# Design review: a nanobody against a Streptomyces DeoR family regulator

An arginine on the target, facing another arginine on the binder, is the most distinctive residue of this site. The target is a DeoR family transcriptional regulator from Streptomyces, possibly a single domain of it, and the binder is a 113-residue nanobody. No experiments stand behind the structures or binding outcomes here; all are computed predictions.

Target sequence: MSASTDRARIRTLLATVRREGGIWTTSRAQDVYRPLGIVQRGTARRDLALLAEHGHLVEVPGHDRTYRVNQARDAA

Starting binder: DVQLVESGGGLVQPGGSLRLSCAASESIFSDNAMAWYRQGPGEQRELVAVIHDDGATVYADSVKGRFTISRDNAKNMVYLLMSNLRPEDTAVYYCNRIGGRPWGQGTQVTVSS

Structure prediction before any mutation:
């Protein structure tokens, strides 16, 4: 899978997350990816972690791999 | 007023082509990732294709190689060129910004074998 394809996928997840808000889990991200043929749970998990690493998401305290939008971050 | 208007649907034979159009208000279109979705009979609406404001695209696995999404930023238009259509592509097609509401009326595509 090319780097540009990976970036476009992750941007699609980020756009969805920013628009919908709320709590994001791996399962919820899998729902976004399912029509794109991305069925592997690991892909959704790693993409959410990457968005958190870059400051777009923050992990919910006390809950592993559960995120919310970083409201203070102005996404690029 | 109406913020999203889909058009270009119709009845087509398997193997045929259609070009869908989406006119969006500037507030919906500007600087947003735009997408086509579809909803078949008794099914949930599903993402078909995405185009980001810089032209980068993502496609549902079921349409890769057959559908092409494009946008005209000057006219606030999004297009979906559908080629080699199959009966399973039969659906109402909707345009929106990613994660957006409300929805337009959609445009019906029917592929009859």
């Amino acid at each position: 899978m090319s780097a540009s394809t990976d970036r476009a996928r992750i941007r699609t997840l980020l756009a969805t997350v920013r628009r919908e808000g709320g709590i994001w889990t791996t399962s919820r991200a899998q729902d976004v990816y399912r029509p794109l043929g991305i069925v592997q749970r690991g892909t959704a998990r790693r993409d959410l972690a990457l968005l958190a690493e870059h400051g777009h998401l923050v992990e919910v305290p006390g809950h592993d791999r559960t995120y919310r939008v970083n409201q203070a971050r102005d996404a690029a | 007023d109406v913020q999203l208007v889909e058009s270009g649907g119709g009845l087509v034979q398997p193997g045929g082509s259609l070009r869908l159009s989406c006119a969006a208000s500037e507030s919906i279109f500007s600087d947003n990732a735009m997408a086509w979705y579809r909803q078949g009979p008794g099914e949930q609406r599903e993402l078909v294709a995405v185009i980001h404001d810089d032209g980068a695209t993502v496609y549902a696995d079921s349409v890769k190689g057959r559908f092409t999404i494009s946008r005209d930023n000057a006219k606030n238009m999004v297009y979906l060129l559908m080629s080699n259509l199959r009966p399973e592509d039969t659906a109402v097609y909707y345009c929106n910004r990613i994660g957006g509401r409300p929805w337009g009326q959609g445009t019906q595509v029917t592929v009859s074998s």

Numbering is sequential along each chain, with no antibody scheme applied. The target arginine is R19, which lies against binder R97 in CDR3 and hydrogen-bonds with binder N32 in CDR1. Nearby, binder I98 rests on target A15 and T16.

In the binder's CDR2, D53 and D54 form salt bridges with target R11. Binder H52 also leans on R11 and hydrogen-bonds to target T12 and the backbone of target A8, while binder V58 contacts target A8 and L36. The binder's framework residues L47 and D61 meet the target loop from P35 to G37. This starting binder is the first working design.

## G99A

G99A on the binder raises predicted binding relative to the working design. The CDR3 glycine only grazes target R19 and E20, whereas alanine settles against both and against target T16. The added methyl group probably fills a small gap beside the helix, and it may also steady the loop. Although binder L47 loses its contact with target P35, G99A joins the working design.

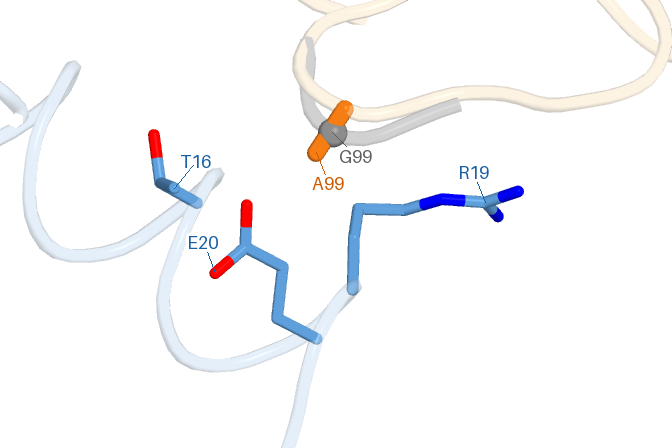
G99A, with the old residue in gray, the new side chain in orange and target T16, R19 and E20 in blue. Here and below, any dashes link polar atoms that lie close in one sampled model; some don't hold up in repeat predictions, and the text doesn't count them.

## T57L+R97D

For the T57L+R97D mutant, predicted affinity is far lower than for the working design. Beforehand, binder T57 in CDR2 just brushes target A8, and binder R97 lies against target R19 despite their shared positive charge. Aspartate offers a complementary charge, yet the mutant cannot be placed reliably on the target. Losing the long arginine side chain may cost more than the charge reversal gains, but T57L could also be responsible. Neither mutation is kept.

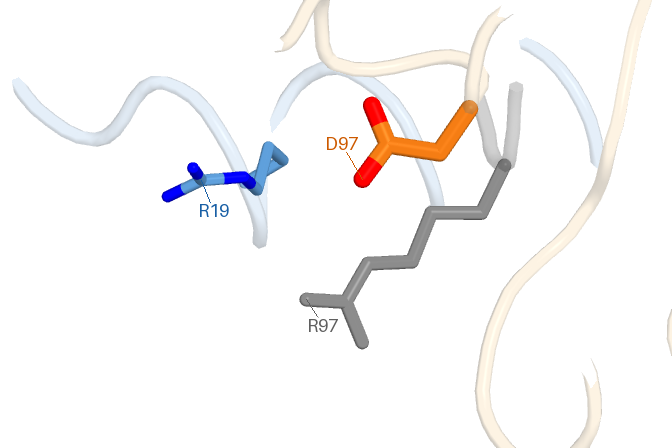
The binder's R97D mutation beside target R19.

## I98K

In predicted binding, the I98K mutant is severely impaired. The CDR3 isoleucine covers target A15 and T16, whose methyl groups suit a nonpolar partner, and with lysine no dependable binding mode emerges. A likely reason is that lysine gives up branched hydrophobic packing and brings a positive charge to an arginine-rich helix. The working design keeps I98.

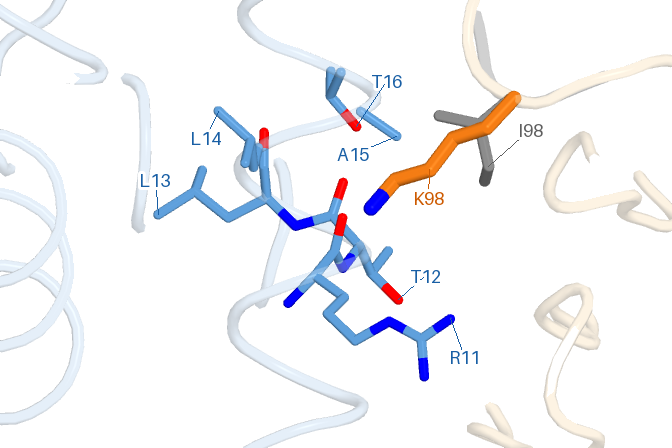
I98K laid onto the earlier design's pose, with target residues R11 through T16.

## D54W+V58F

Changing the binder by D54W+V58F is predicted to weaken binding sharply. In CDR2, D54 pairs with target R11 and V58 fits against target A8 and L36. With aromatic rings at both positions, the modelled complex is too uncertain to assign contacts. The lost charge pair, crowding by the larger side chains, or both could account for this. Both mutations are dropped.

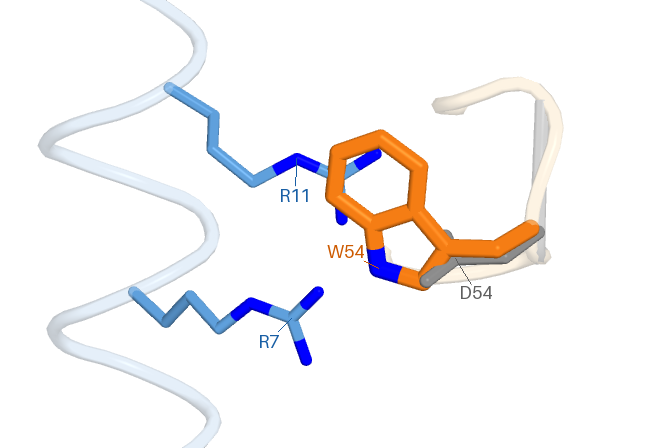
D54W superposed on the earlier design's pose, with target R7 and R11.

## A99M

Introduced into the binder, A99M leaves the computed affinity badly compromised. Alanine sits against target T16, R19 and E20, while the methionine mutant finds no convincing fit. Since alanine outperforms both glycine and methionine, the space under this part of CDR3 seems to accept a methyl group but not a long side chain. A99 stays.

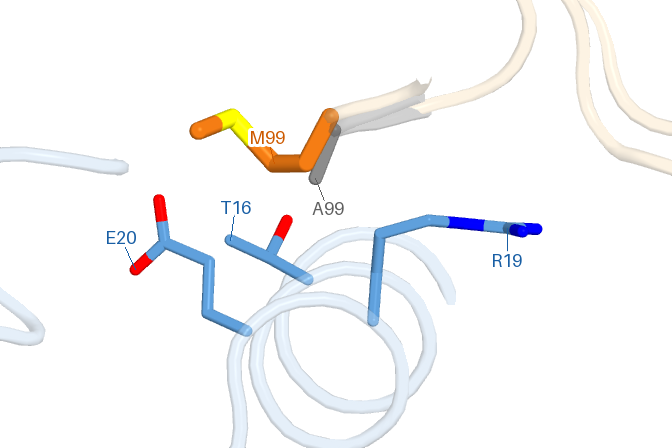
The binder's A99M mutation with target T16, R19 and E20.

## R97T+G100D

Set against the working design, the R97T+G100D mutant is predicted to bind far worse. Both CDR3 positions face target R19, with R97 pressed against it and G100 at the edge of contact. The mutant has no well-defined position on the target, so an aspartate near R19 again brings no evident rescue. Threonine may be too short to replace the arginine's packing, or the loop may need its glycine; this pair cannot separate the two. The working design is unchanged.

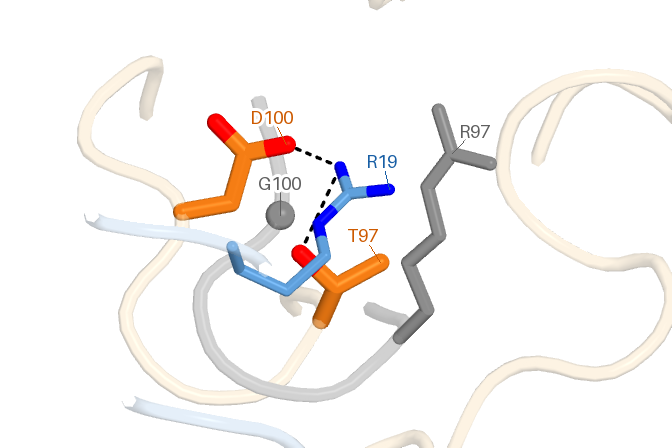
The binder's R97T+G100D mutations around target R19.

## D54V

D54V on the binder sends predicted binding far below that of the working design. Valine cannot make the aspartate's salt bridge to target R11, and no trustworthy interface remains in the model. This single mutation suggests that the CDR2 carboxylate is an anchor. Its loss could be enough to explain D54W+V58F, although that does not clear V58F. D54 is retained.

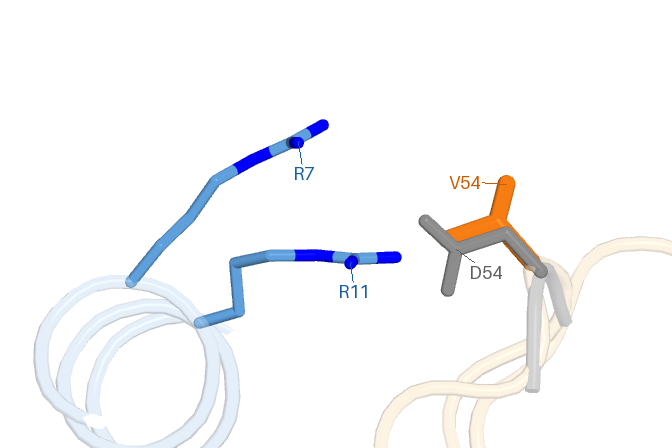
D54V placed on the earlier design's pose, with target R7 and R11.

## G100V

The G100V mutant has a much lower expected affinity than the working design. Binder G100 only skims target R19, so that contact does little to explain why the valine mutant lacks a reliable bound arrangement. CDR3 may need a backbone shape that favors glycine, or there may be no room for a side chain. Either would also fit R97T+G100D. The glycine stays.

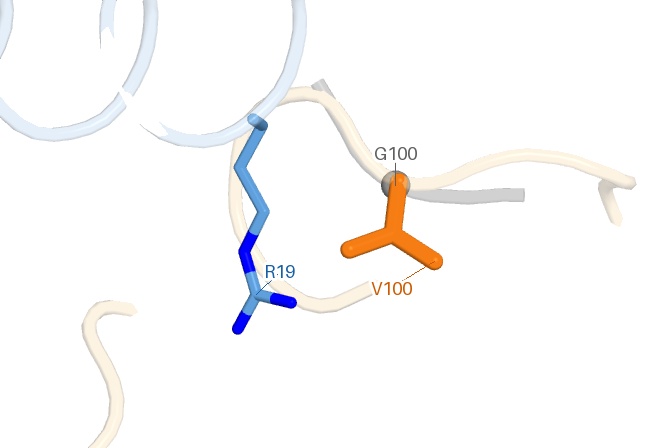
The binder's G100V mutation next to target R19.

## I98L

As modelled, binding of the I98L mutant is improved. Where isoleucine rests on target A15 and T16, leucine contacts target T12, and its backbone hydrogen-bonds to target R19. Moving the branch point away from the backbone plausibly lets CDR3 sit better on the helix while keeping a nonpolar side chain of the same size. Binder H52 gives up its hydrogen bond to the backbone of target A8. I98L is carried forward alongside G99A.

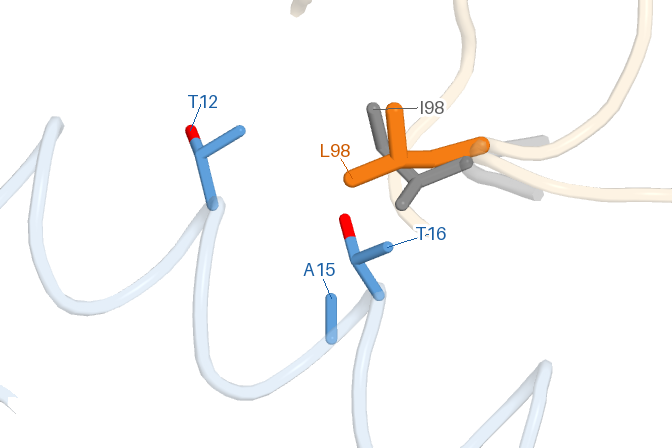
The binder's I98L mutation with target T12, A15 and T16.

## D53S

The binder is changed by D53S, with essentially no net effect on predicted binding. The aspartate's salt bridge to target R11 disappears, and serine makes no lasting contact in its place. Binder D54 may be enough to satisfy that arginine. The contrast with D54V suggests that neighboring salt bridges to one residue can differ greatly in value. With no gain from serine, the working design keeps D53.

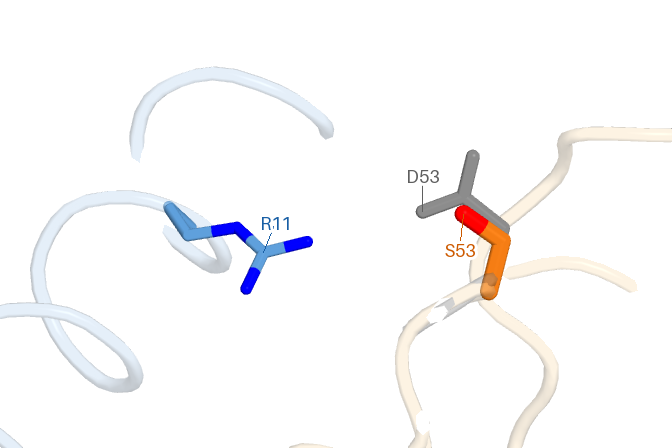
The binder's D53S mutation beside target R11.

## R97K

Introducing R97K into the binder severely compromises predicted affinity. Lysine preserves the positive charge, but the arginine's contact with target R19 gives way to a poorly defined complex. The flat guanidinium groups of two arginines can stack despite their like charges, and lysine cannot copy that geometry. A need for this group would also fit the mutants carrying R97D and R97T. R97 remains.

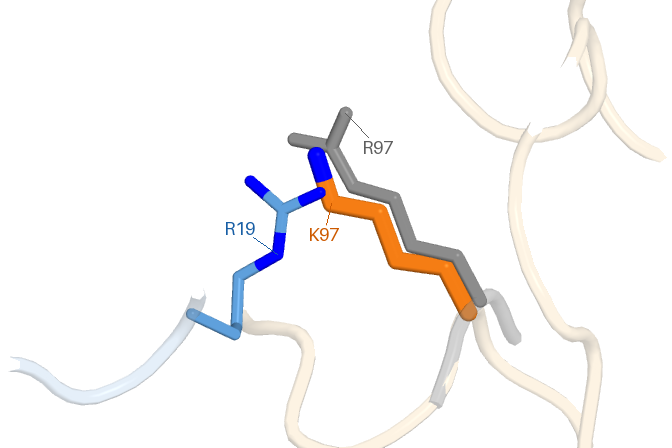
The binder's R97K mutation opposite target R19.

## L98Y

Compared with the working design, the L98Y mutant is judged far worse in computed binding. Leucine touches target T12 and bonds through its backbone to target R19; with tyrosine, the binder cannot be positioned with any certainty. The rigid ring is probably too large here. Together with I98K, this points to a position suited to a medium-sized aliphatic side chain. L98 is kept.

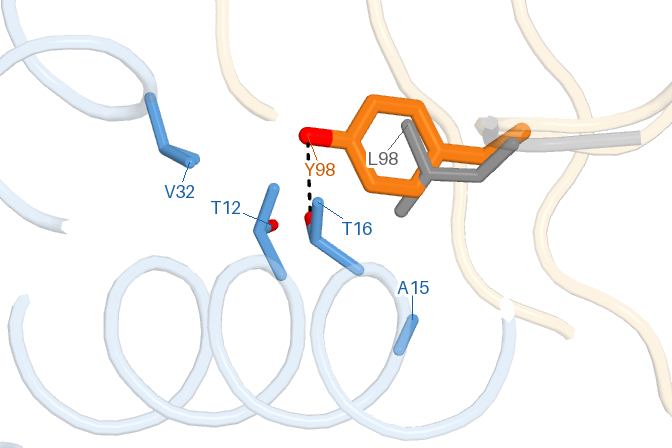
The binder's L98Y mutation with target T12, A15, T16 and V32.

## H52E+V58F

H52E+V58F on the binder brings predicted binding steeply down. In the working design, H52 lies against target R11 and T12 and hydrogen-bonds to T12, while V58 meets target A8 and L36. Glutamate could in principle pair with R11, but the mutant yields no credible interface. Losing the histidine ring may be costly, and phenylalanine may be too bulky. V58F appears in two strongly disfavored pairs, neither of which isolates it. Both mutations are discarded.

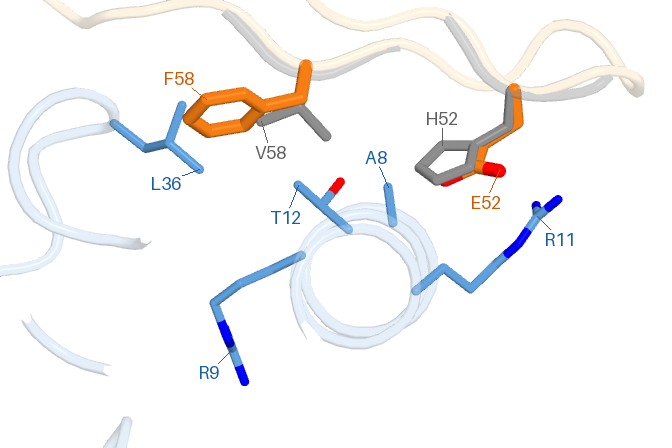
H52E+V58F overlaid on the earlier design's pose, with target A8, R9, R11, T12 and L36.

## V50D

For the V50D mutant, modelled affinity is far lower than for the working design. Binder V50 in CDR2 has only a glancing contact with target T12, yet aspartate leaves the binding mode unresolved. The contacts do not explain so large an effect. A charge in a partly buried spot may be costly or may disturb the nanobody's own packing. V50 stays.

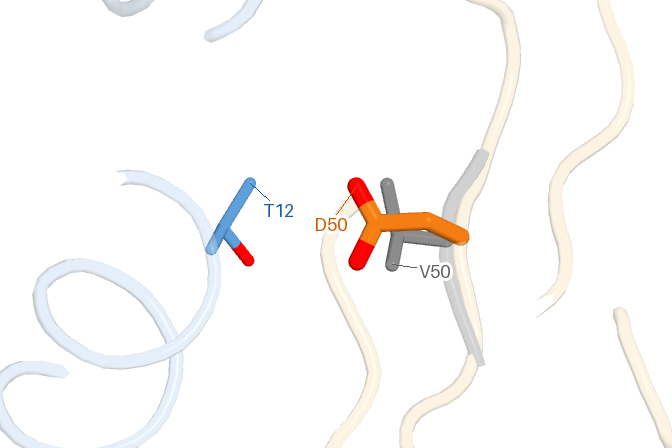
V50D laid onto the earlier design's pose, with target T12.

## A56G+V58L

Predicted binding is improved in the A56G+V58L mutant. Leucine keeps the valine's contacts with target A8 and L36 and extends to target R9 and T12. At binder position 56, alanine lightly touches target A8 and R11, and glycine only A8.

The surrounding interface shifts too. Binder H52 regains its hydrogen bond to the backbone of target A8 and now packs against that residue, and binder L47 picks up contact with target L36. Binder D61 loses its backbone hydrogen bond with target P35 and its contact with target G37. The leucine's longer reach is a plausible source of the gain, but the glycine may also help CDR2 settle. Both mutations enter the working design.

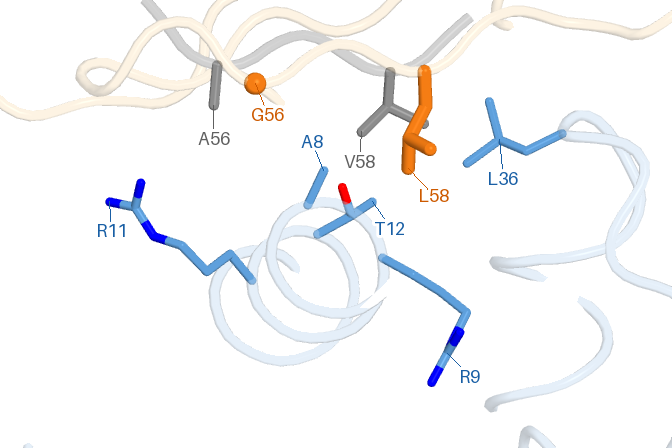
The binder's A56G+V58L mutations with target A8, R9, R11, T12 and L36.

## I28V+T57A

Changing the binder by I28V+T57A enhances predicted binding. Position 28 in CDR1 has no persistent target contact with either side chain, and position 57 in CDR2 only brushes target A8 before and after. Binder L58 also loses its contact with target T12, so the contacts do not account for the gain. The smaller side chains may subtly alter loop shape, though neither mutation can be credited alone. Both are kept.

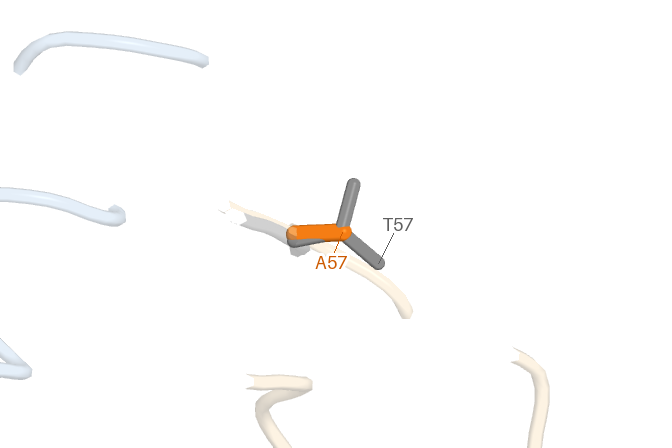
The binder's T57A mutation, with no target residue close enough to be drawn.

## I28V+A56G+T57A+V58L+I98L+G99A

The best design overall combines these six mutations. It is predicted to bind far better than the starting nanobody, and its interface is modelled with confidence.

Final binder: DVQLVESGGGLVQPGGSLRLSCAASESVFSDNAMAWYRQGPGEQRELVAVIHDDGGALYADSVKGRFTISRDNAKNMVYLLMSNLRPEDTAVYYCNRLAGRPWGQGTQVTVSS

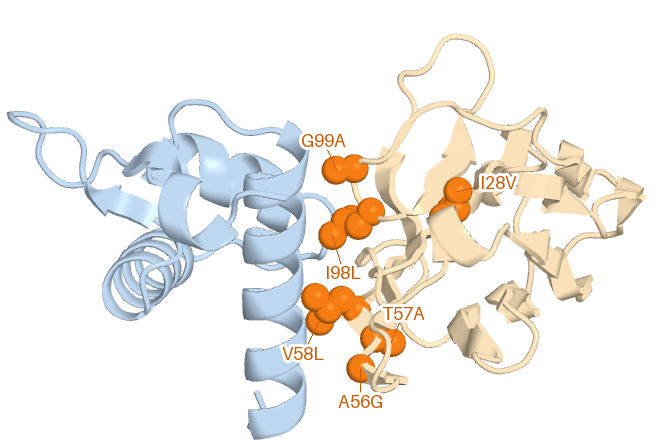
The whole final complex, with the target in pale blue, the binder in pale orange and the side chains that differ from the start as orange spheres.

## What this target wants from a binder

The predictions favor a binder that engages the arginines at both ends of the target's helical patch and lays modest aliphatic side chains between them. In CDR2, this means aspartate at 54, which in the final model pairs with target R7 as well as R11; the charge at binder position 53 appears dispensable. Binder H52 supplies hydrogen bonds to target T12 and the A8 backbone, and binder L58 spans target A8, R9 and L36, although neither position is tested alone. Small residues at binder positions 56 and 57 accompany predicted gains.

In CDR3, the predictions favor arginine at 97 against target R19, leucine at 98 on target T12, alanine at 99 against target T16 and R19, and glycine at 100. They disfavor lysine at 97, lysine or tyrosine at 98, larger side chains at 99 and 100, aspartate at 50 and loss of the carboxylate at 54. Glutamate at 52 and phenylalanine at 58 are also suspect, though only on the evidence of paired mutations.